User: The target is a bacterial DNA-binding XRE family transcriptional regulator, possibly one domain of it: MPTENKSNGSGRRAKASAGGSEAIYNRIAVLRAERGVSRRALAEALGVHYQTVGYLERGEYSPSLHLAMRIARYFEVPVEVVFSTEPFPRIGQ

The starting nanobody, numbered sequentially like the target, is: QLQLVESGGGLVQAGGSMRLSCAASRNIRGFLMGWHRQAPGKQRELVAKIVGSRPDYADSVKGRFTISRDNTKNTVYLQMNSLKVEDTAVYYCAARNLDTSEEYWGQGTQVTVSS

The two are predicted to dock like this:
Amino acid sequence: MPTENKSNGSGRRAKASAGGSEAIYNRIAVLRAERGVSRRALAEALGVHYQTVGYLERGEYSPSLHLAMRIARYFEVPVEVVFSTEPFPRIGQ
Amino acid sequence: QLQLVESGGGLVQAGGSMRLSCAASRNIRGFLMGWHRQAPGKQRELVAKIVGSRPDYADSVKGRFTISRDNTKNTVYLQMNSLKVEDTAVYYCAARNLDTSEEYWGQGTQVTVSS
């Protein structure tokens, strides 16, 4: 309910749909789109099934630390730019 | 290493119900869990899968079958209702580690639906 009302568009792309207390936010979809990379191309680069990228972007599971660090390395940013236990600030602020 | 053991198969009359269980040897968090089936002379096909709490089903079983998981028991279930003769198959539990893509399979359990 709250997510539908307060989220009209960009900025809050980390989806907390994983359920339970271990949910994490992520900006994988945003970072991937900025670089023009398909889900398949990202999966290929990471050595995972392309479905894993979809599940990660939707927050349907939390990756291992090792995978999270490899994702950050791929995007050339620190891991905390990609994943957080707290919501990400909106872009442009 | 993940071991999967199916149980609950057997003979059931058309229109009946049956529940399959898949016991995993360890924690199934971080796995895509699923049920596949293979009827005689046919290719193995996905029946249902679940990631977290989100299930997905083959069209042929939607509305009749329900997949669920109990992470505290490391067990995945397939509730099969309104069974048809064409549901007769060996049913396999499968798991894919989402981080590594490693796949694991059970030995299968026979489901036979008689008319």
């Amino acid at each position: 309910m709250p997510t539908e009302n307060k989220s009209n568009g960009s900025g809050r792309r980390a989806k907390a749909s994983a359920g339970g207390s271990e949910a994490i936010y992520n900006r994988i979809a945003v970072l991937r789109a900025e670089r023009g990379v398909s889900r398949r191309a990202l999966a290929e680069a990471l050595g995972v099934h392309y479905q894993t990228v979809g599940y990660l972007e939707r927050g349907e599971y939390s990756p291992s630390l090792h995978l999270a660090m490899r994702i950050a390395r791929y995007f050339e940013v620190p891991v905390e730019v990609v994943f957080s236990t707290e919501p990400f600030p909106r872009i442009g602020q | 290493q993940l071991q999967l053991v199916e149980s609950g198969g057997g003979l059931v009359q058309a229109g009946g119900s049956m529940r399959l269980s898949c016991a995993a040897s360890r924690n199934i968090r971080g796995f895509l869990m699923g049920w596949h089936r293979q009827a005689p002379g046919k290719q193995r096909e996905l029946v249902a899968k679940i990631v977290g709490s989100r299930p997905d089903y083959a069209d042929s079983v939607k509305g009749r079958f329900t997949i669920s998981r109990d992470n505290t028991k490391n067990t995945v279930y397939l509730q099969m209702n309104s069974l048809k003769v064409e549901d007769t198959a060996v049913y396999y539990c499968a798991a894919r580690n989402l981080d590594t893509s490693e796949e694991y399979w059970g030995q299968g359990t026979q489901v036979t639906v008689s008319s």

Model: Every structure and every gain, loss or tie described here is computed rather than measured.

User: What happens with the binder replacements R to Q at position 29 and L to I at position 98?

Model: The pair is far inferior by the score, so the starting design remains the current lead. In it, binder R29 forms a salt bridge with target E22, while L98 lies against target Y55 and Y61 and makes a backbone hydrogen bond to T52. The variant has no reliable pose, and neither replacement can be blamed alone.

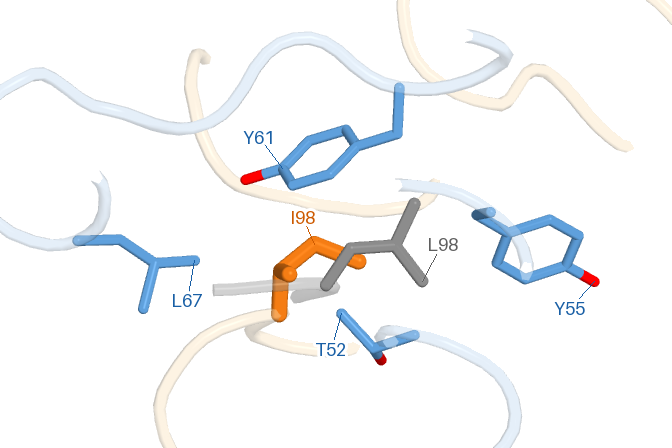
L to I at position 98 near target T52, Y55, Y61 and L67, with the old side chain gray, the new one orange and target residues blue. Only one of the repeated predictions is pictured each time, with dashes for its possible hydrogen bonds; only those that persist from model to model count as bonds in the text.

User: What about S to E at position 53?

Model: It ties with the current lead and is not kept. Neither side chain at this CDR2 position holds a steady target contact. The pose shifts and binder R54 gains packing against target E60, with no net benefit.

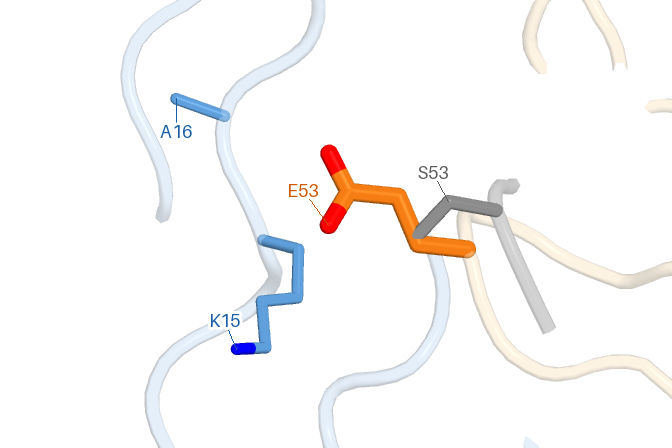
S to E at position 53, with target K15 and A16.

User: And V to I at position 51?

Model: This step is inferior by the score, so valine stays. Binder V51 rests against the ring of target Y55. Isoleucine adds just one carbon, yet the variant cannot be placed with confidence, which leaves the cause unclear.

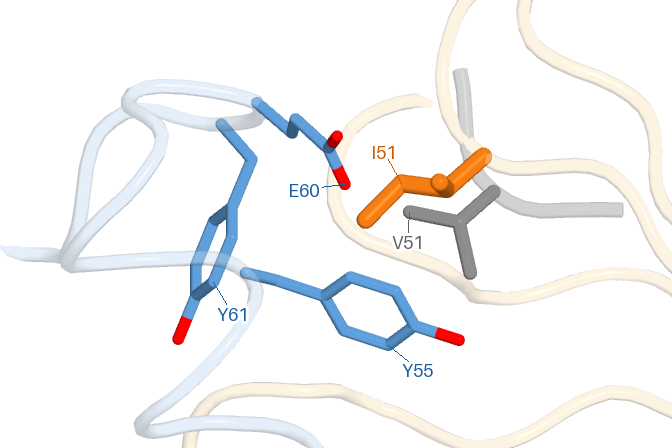
V to I at position 51, with target Y55, E60 and Y61.

User: How does S to T at position 101 fare?

Model: It is superior by the score and becomes the current lead. Binder S101, in CDR3, hydrogen-bonds to the backbone of target H49, whereas threonine packs against target V48, so its extra methyl group probably suits that nonpolar spot. Elsewhere, binder R54 gains packing with target E60, and L98 with target T52. Binder D99 gains a backbone hydrogen bond to target R70, but stops packing against target S64 and bonding to its backbone.

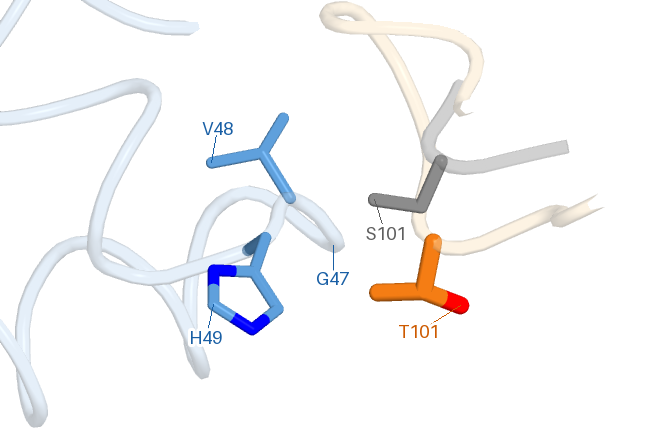
S to T at position 101, with target G47, V48 and H49.

User: What comes of P to A at position 55, N to D at position 97 and T to G at position 101?

Model: By the score, this variant is far inferior, and it is dropped. No dependable pose emerges. Of the three original binder residues, only T101 touches the target steadily, at V48. Losing that side chain is a plausible cause, though the other replacements could disturb the loops.

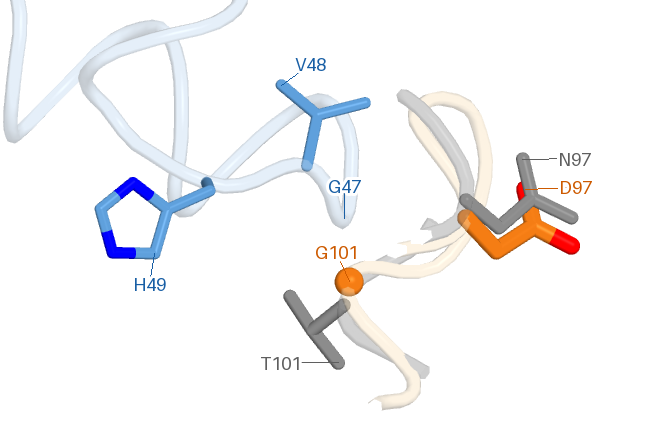
T to G at position 101 and N to D at position 97, laid onto the earlier pose near target G47, V48 and H49.

User: What about S to E at position 53, P to A at position 55 and D to E at position 99?

Model: Together they are superior by the score, and all three carry forward. Binder E53 now touches target S17, while position 55 still has no steady contact. Binder E99 keeps the aspartate's hydrogen bonds to target Y61 and S64 and its packing with L67. It loses the R70 bond, but adds packing against Y61 and S64 and a bond to the S64 backbone. The longer acid may reach this loop more easily, although this step does not isolate it.

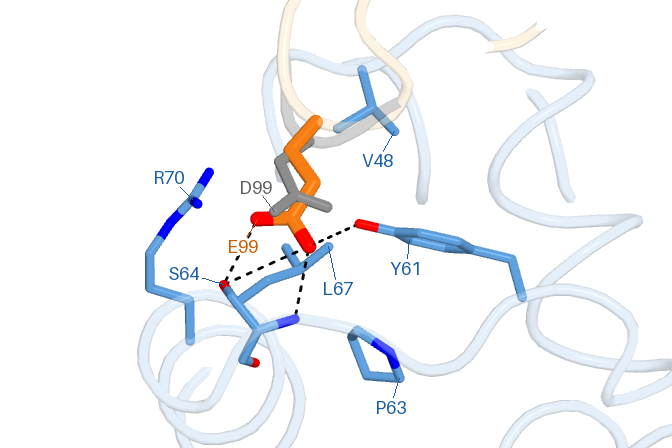
D to E at position 99, with target Y61, S64, L67 and R70.

User: And R to S at position 96 with L to Y at position 98?

Model: The result is far inferior by the score and is set aside. In the current lead, binder R96 leans on target H49 and hydrogen-bonds to Q51, while L98 fits against target Y55 and Y61. The variant lacks a trustworthy pose. Serine may be too short, tyrosine too bulky, or both.

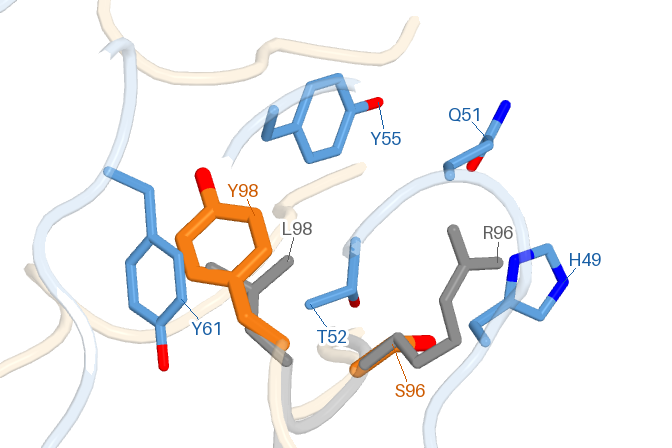
L to Y at position 98 and R to S at position 96, with target H49, Q51, T52, Y55 and Y61.

User: What does L to F at position 32 do?

Model: It makes the design far inferior by the score, so leucine stays. Binder L32, in CDR1, only grazes target Q51 and Y55. Phenylalanine brushes H49, Q51 and T52, and binder L98 loses its packing against target Y55. The larger ring seems to disrupt a neighboring contact without supplying a firm one itself.

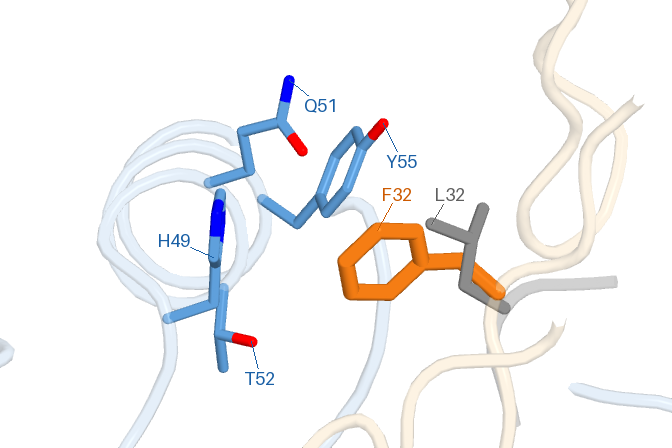
L to F at position 32, with target H49, Q51, T52 and Y55.

User: How does V to I at position 51 fare on the current lead?

Model: This time the two are about level by the score, and valine is retained. Isoleucine reaches target Y61 as well as Y55, but the added contact brings no clear gain. Since the same replacement is inferior in the starting design, its effect appears to depend on the surrounding sequence.

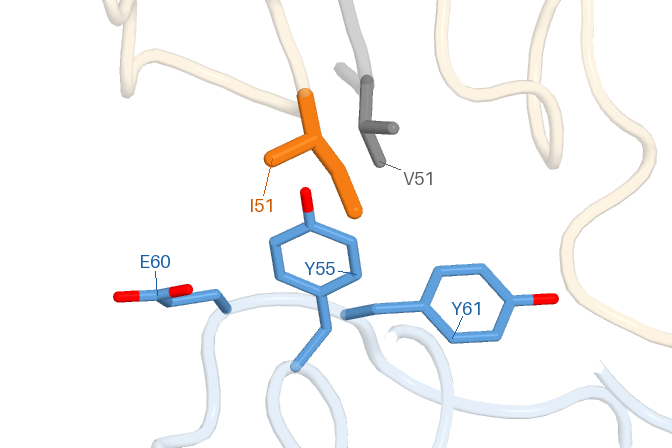
V to I at position 51, beside target Y55, E60 and Y61.

User: What about E to G at position 53 and E to D at position 99?

Model: That combination is inferior by the score, and both glutamates stay. Binder G53 loses the contact with target S17. Binder D99 still hydrogen-bonds to target Y61 and S64 and touches L67, but gives up packing against Y61 and S64 and the bond to the S64 backbone. This fits a preference for the longer acid, though position 53 changes too.

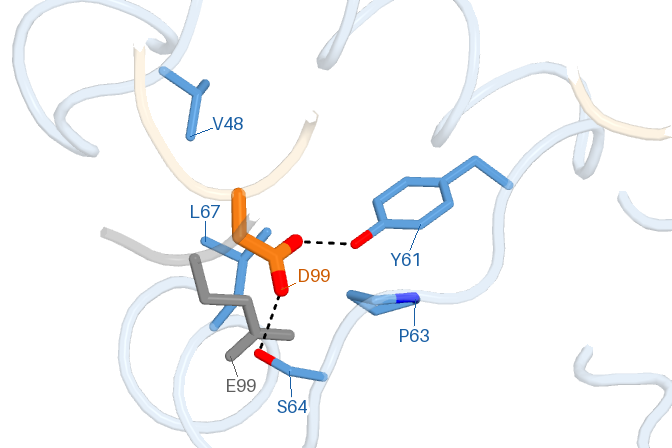
E to D at position 99, with target Y61, P63, S64 and L67.

User: What follows from G to L at position 30 and K to L at position 49?

Model: This design is superior by the score and takes over as the current lead. Binder G30 hardly reaches target Y61, whereas leucine packs against it. Binder K49 skims target Q51 and Y55, and L49 has no steady contact. Binder R29 also gains a hydrogen bond to the backbone of target S62, and V51 adds packing with target E60 and Y61. Covering the Y61 ring with nonpolar side chains may explain the gain, but removing the lysine could also contribute.

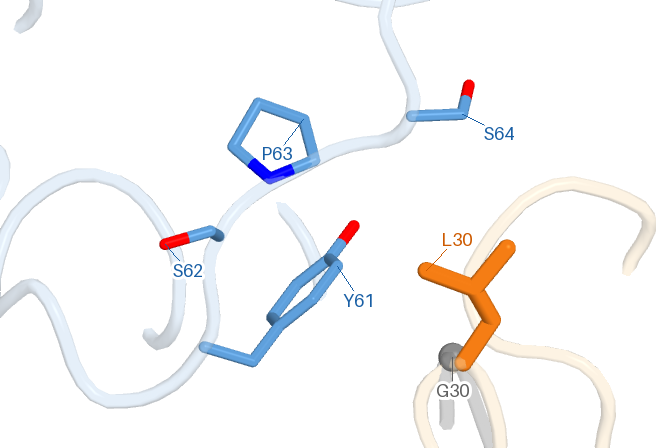
G to L at position 30, with the old binder laid onto the new pose near target Y61, S62, P63 and S64.

User: And R to G at position 29, L to G at position 30 and T to N at position 101?

Model: These are far inferior by the score and are discarded. The pose moves, the bond to target S62 disappears, and both glycines merely brush target Y61, which also loses its packing with binder V51. Binder T101 sits against target V48 and H49, but asparagine only skims them and G47. Both patches apparently loosen at once.

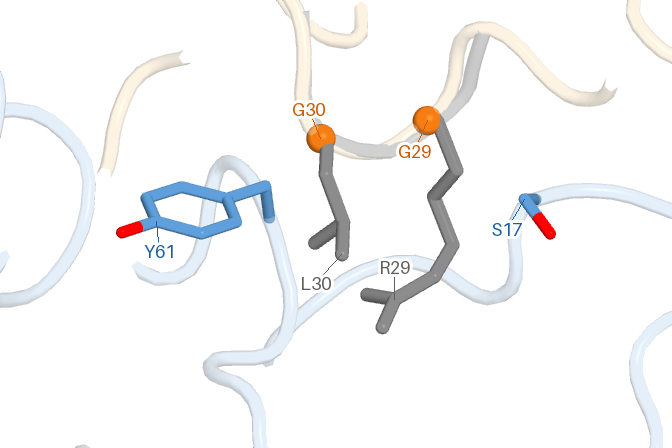
R to G at position 29 and L to G at position 30, with the old binder laid onto the new pose near target S17 and Y61.

User: What about L to W at position 30 with T to Q at position 101?

Model: The current lead holds, as this pair is far inferior by the score. Binder L30 packs against target Y61, and T101 against target V48 and H49. Both new side chains are larger and may not fit, but there is no reliable pose to confirm that.

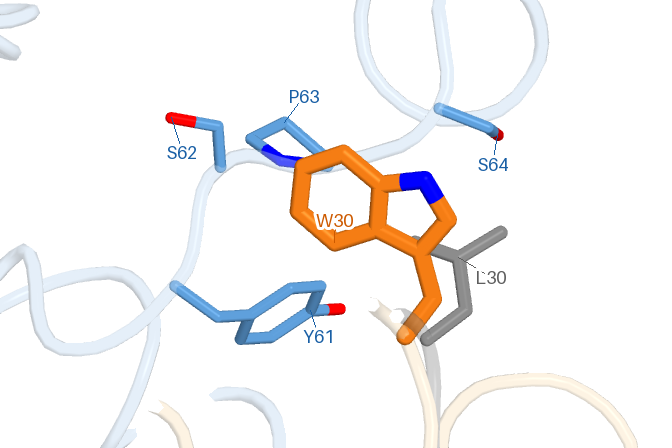
L to W at position 30, laid onto the earlier pose near target Y61, S62, P63 and S64.

User: How do L to Y at position 49 and E to W at position 99 fare?

Model: They prove far inferior by the score and are not kept. The variant's placement is uncertain. Binder L49 has no steady contact to lose, whereas E99 hydrogen-bonds to target Y61 and S64. Tryptophan cannot accept those bonds as a carboxylate does, a likely cost, though the tyrosine may matter too.

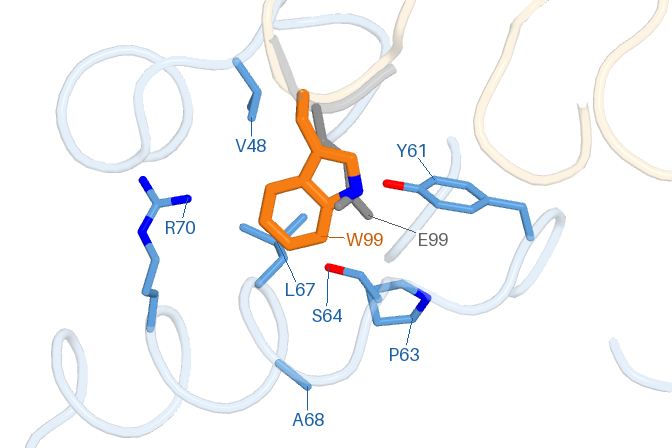
E to W at position 99, laid onto the earlier pose near target Y61, S64 and L67.

User: What happens with L to M at position 49 and R to H at position 96?

Model: The score is essentially unchanged, and the current lead stays. Binder position 49 still has no steady partner. Histidine gives up the arginine's bond to target Q51 and only grazes target H49. The pose shifts, and binder T101 loses its packing with target V48, but binder L98 and T100 form backbone-to-backbone hydrogen bonds with target H49. These may offset the losses.

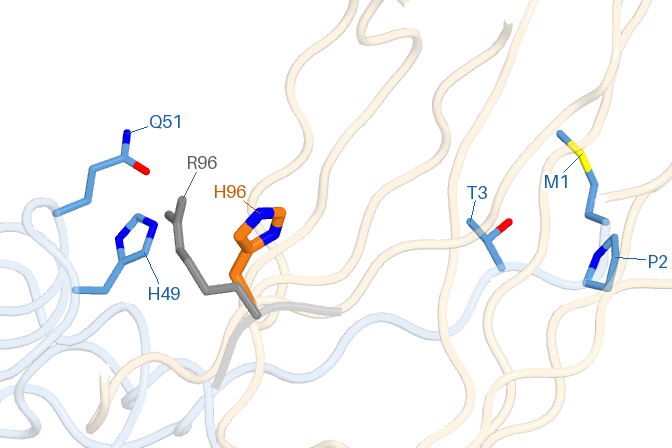
R to H at position 96, with target H49, Q51 and M1 through T3.

User: And E to G at position 99 alone?

Model: It is far inferior by the score, so glutamate remains. Glycine removes the side chain that bonds to target Y61 and S64 and lies against Y61 and L67, and no convincing pose is found. As a single replacement, it gives direct evidence that the predicted interface depends on this position, perhaps through both contacts and loop shape.

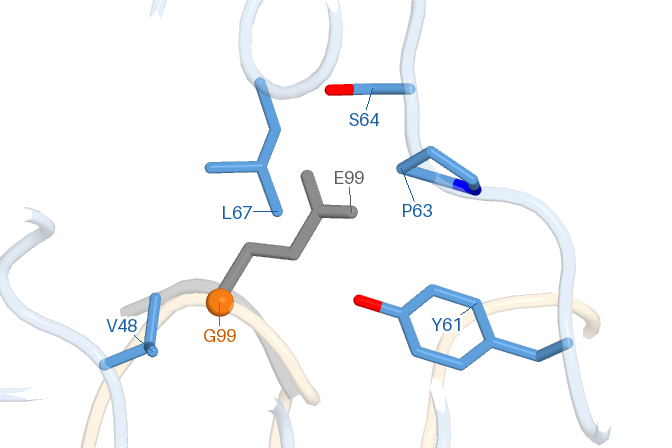
E to G at position 99, laid onto the earlier pose near target Y61, P63, S64 and L67.

User: What about L to F at position 49 and R to E at position 54?

Model: This step comes out far inferior by the score and is dropped. The variant has no settled pose. In the current lead, binder L49 has no steady contact, while R54 rests against target E60. A glutamate there could repel E60, although the phenylalanine's effect cannot be separated out.

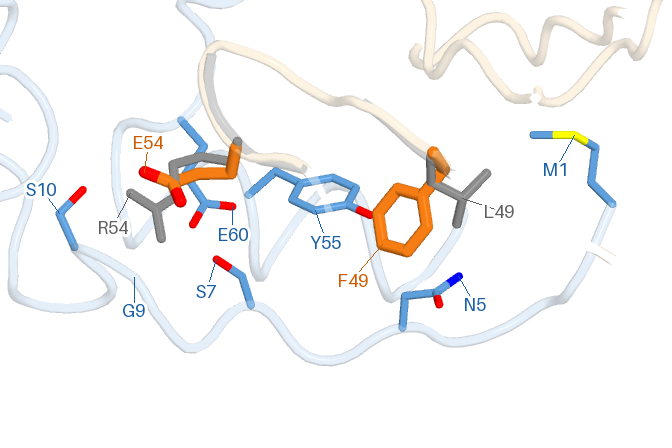
R to E at position 54 and L to F at position 49, laid onto the earlier pose, with target residues including Y55 and E60.

User: What comes of V to K at position 51, R to K at position 54 and L to I at position 98?

Model: By the score the trio is far inferior, and none is kept. Binder K51 still touches target Y55 and forms a salt bridge with E60, but lacks valine's packing with E60 and Y61, while K54 has no steady contact. Binder I98 keeps leucine's contacts and adds packing with target T52. However, binder R96 loses target H49 and Q51, and T101 loses target V48. The new salt bridge seems unable to make up for these wider losses.

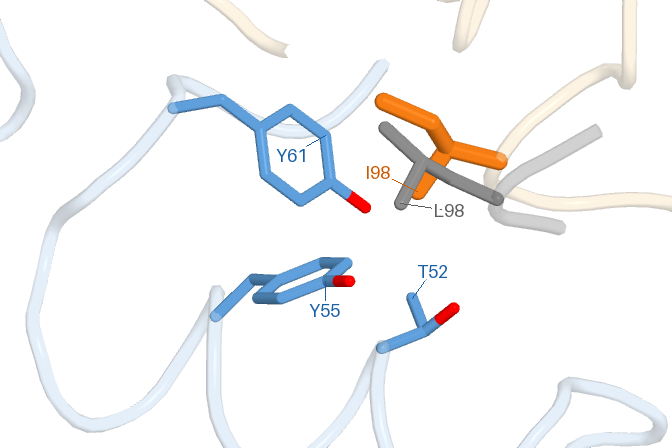
L to I at position 98, with target T52, Y55 and Y61.

User: And R to S at position 29, L to G at position 30 and R to P at position 96?

Model: This design is far inferior by the score, leaving the current lead in place. Binder positions 29 and 30 lose their hold on target S62 and Y61. Proline still touches target H49 but lacks the bond to Q51. In the shifted pose, binder L32 gains packing with target Y55 while T101 loses target V48. The lost CDR1 contacts probably contribute, and proline may also reshape CDR3.

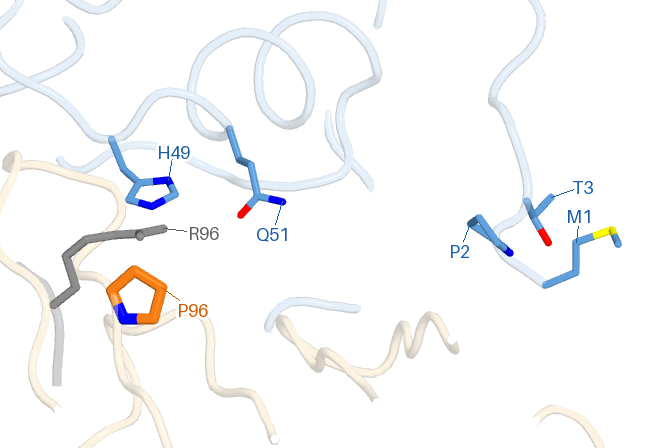
R to P at position 96, with target H49, Q51 and M1 through T3.

User: Which design is best overall?

Model: The best is the current lead: QLQLVESGGGLVQAGGSMRLSCAASRNIRLFLMGWHRQAPGKQRELVALIVGERADYADSVKGRFTISRDNTKNTVYLQMNSLKVEDTAVYYCAARNLETTEEYWGQGTQVTVSS

It carries G to L at position 30, K to L at position 49, S to E at position 53, P to A at position 55, D to E at position 99 and S to T at position 101. It is far superior to the start by the score, and its predicted interface is moderately confident.

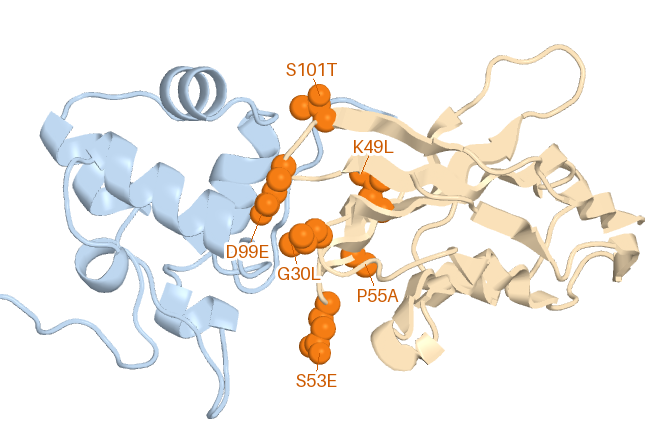
The whole final complex, with the target pale blue, the binder pale orange and side chains that differ from the start as orange spheres.

User: What does this target want from a binder?

Model: The predictions favor medium-sized nonpolar side chains around target Y55 and Y61, supplied by binder L30, V51 and L98. They favor an acid at binder position 99 to bond with target Y61 and S64, probably glutamate over aspartate, and threonine at 101 against target V48 and H49. Binder arginines complete the interface: R29 at the backbone of target S62, R54 at target E60, and R96 at target H49 and Q51. Isoleucine at 51 and histidine at 96 can be tolerated, depending on the rest of the sequence.

The clearest things to avoid in the binder are phenylalanine at 32 and glycine at 99. Less certainly, because they come with other replacements, the predictions also disfavor large aromatics at 30, 98 or 99, lysine at 51, an acid at 54, glycine or amides at 101, and cutting back the side chains at 29 and 30.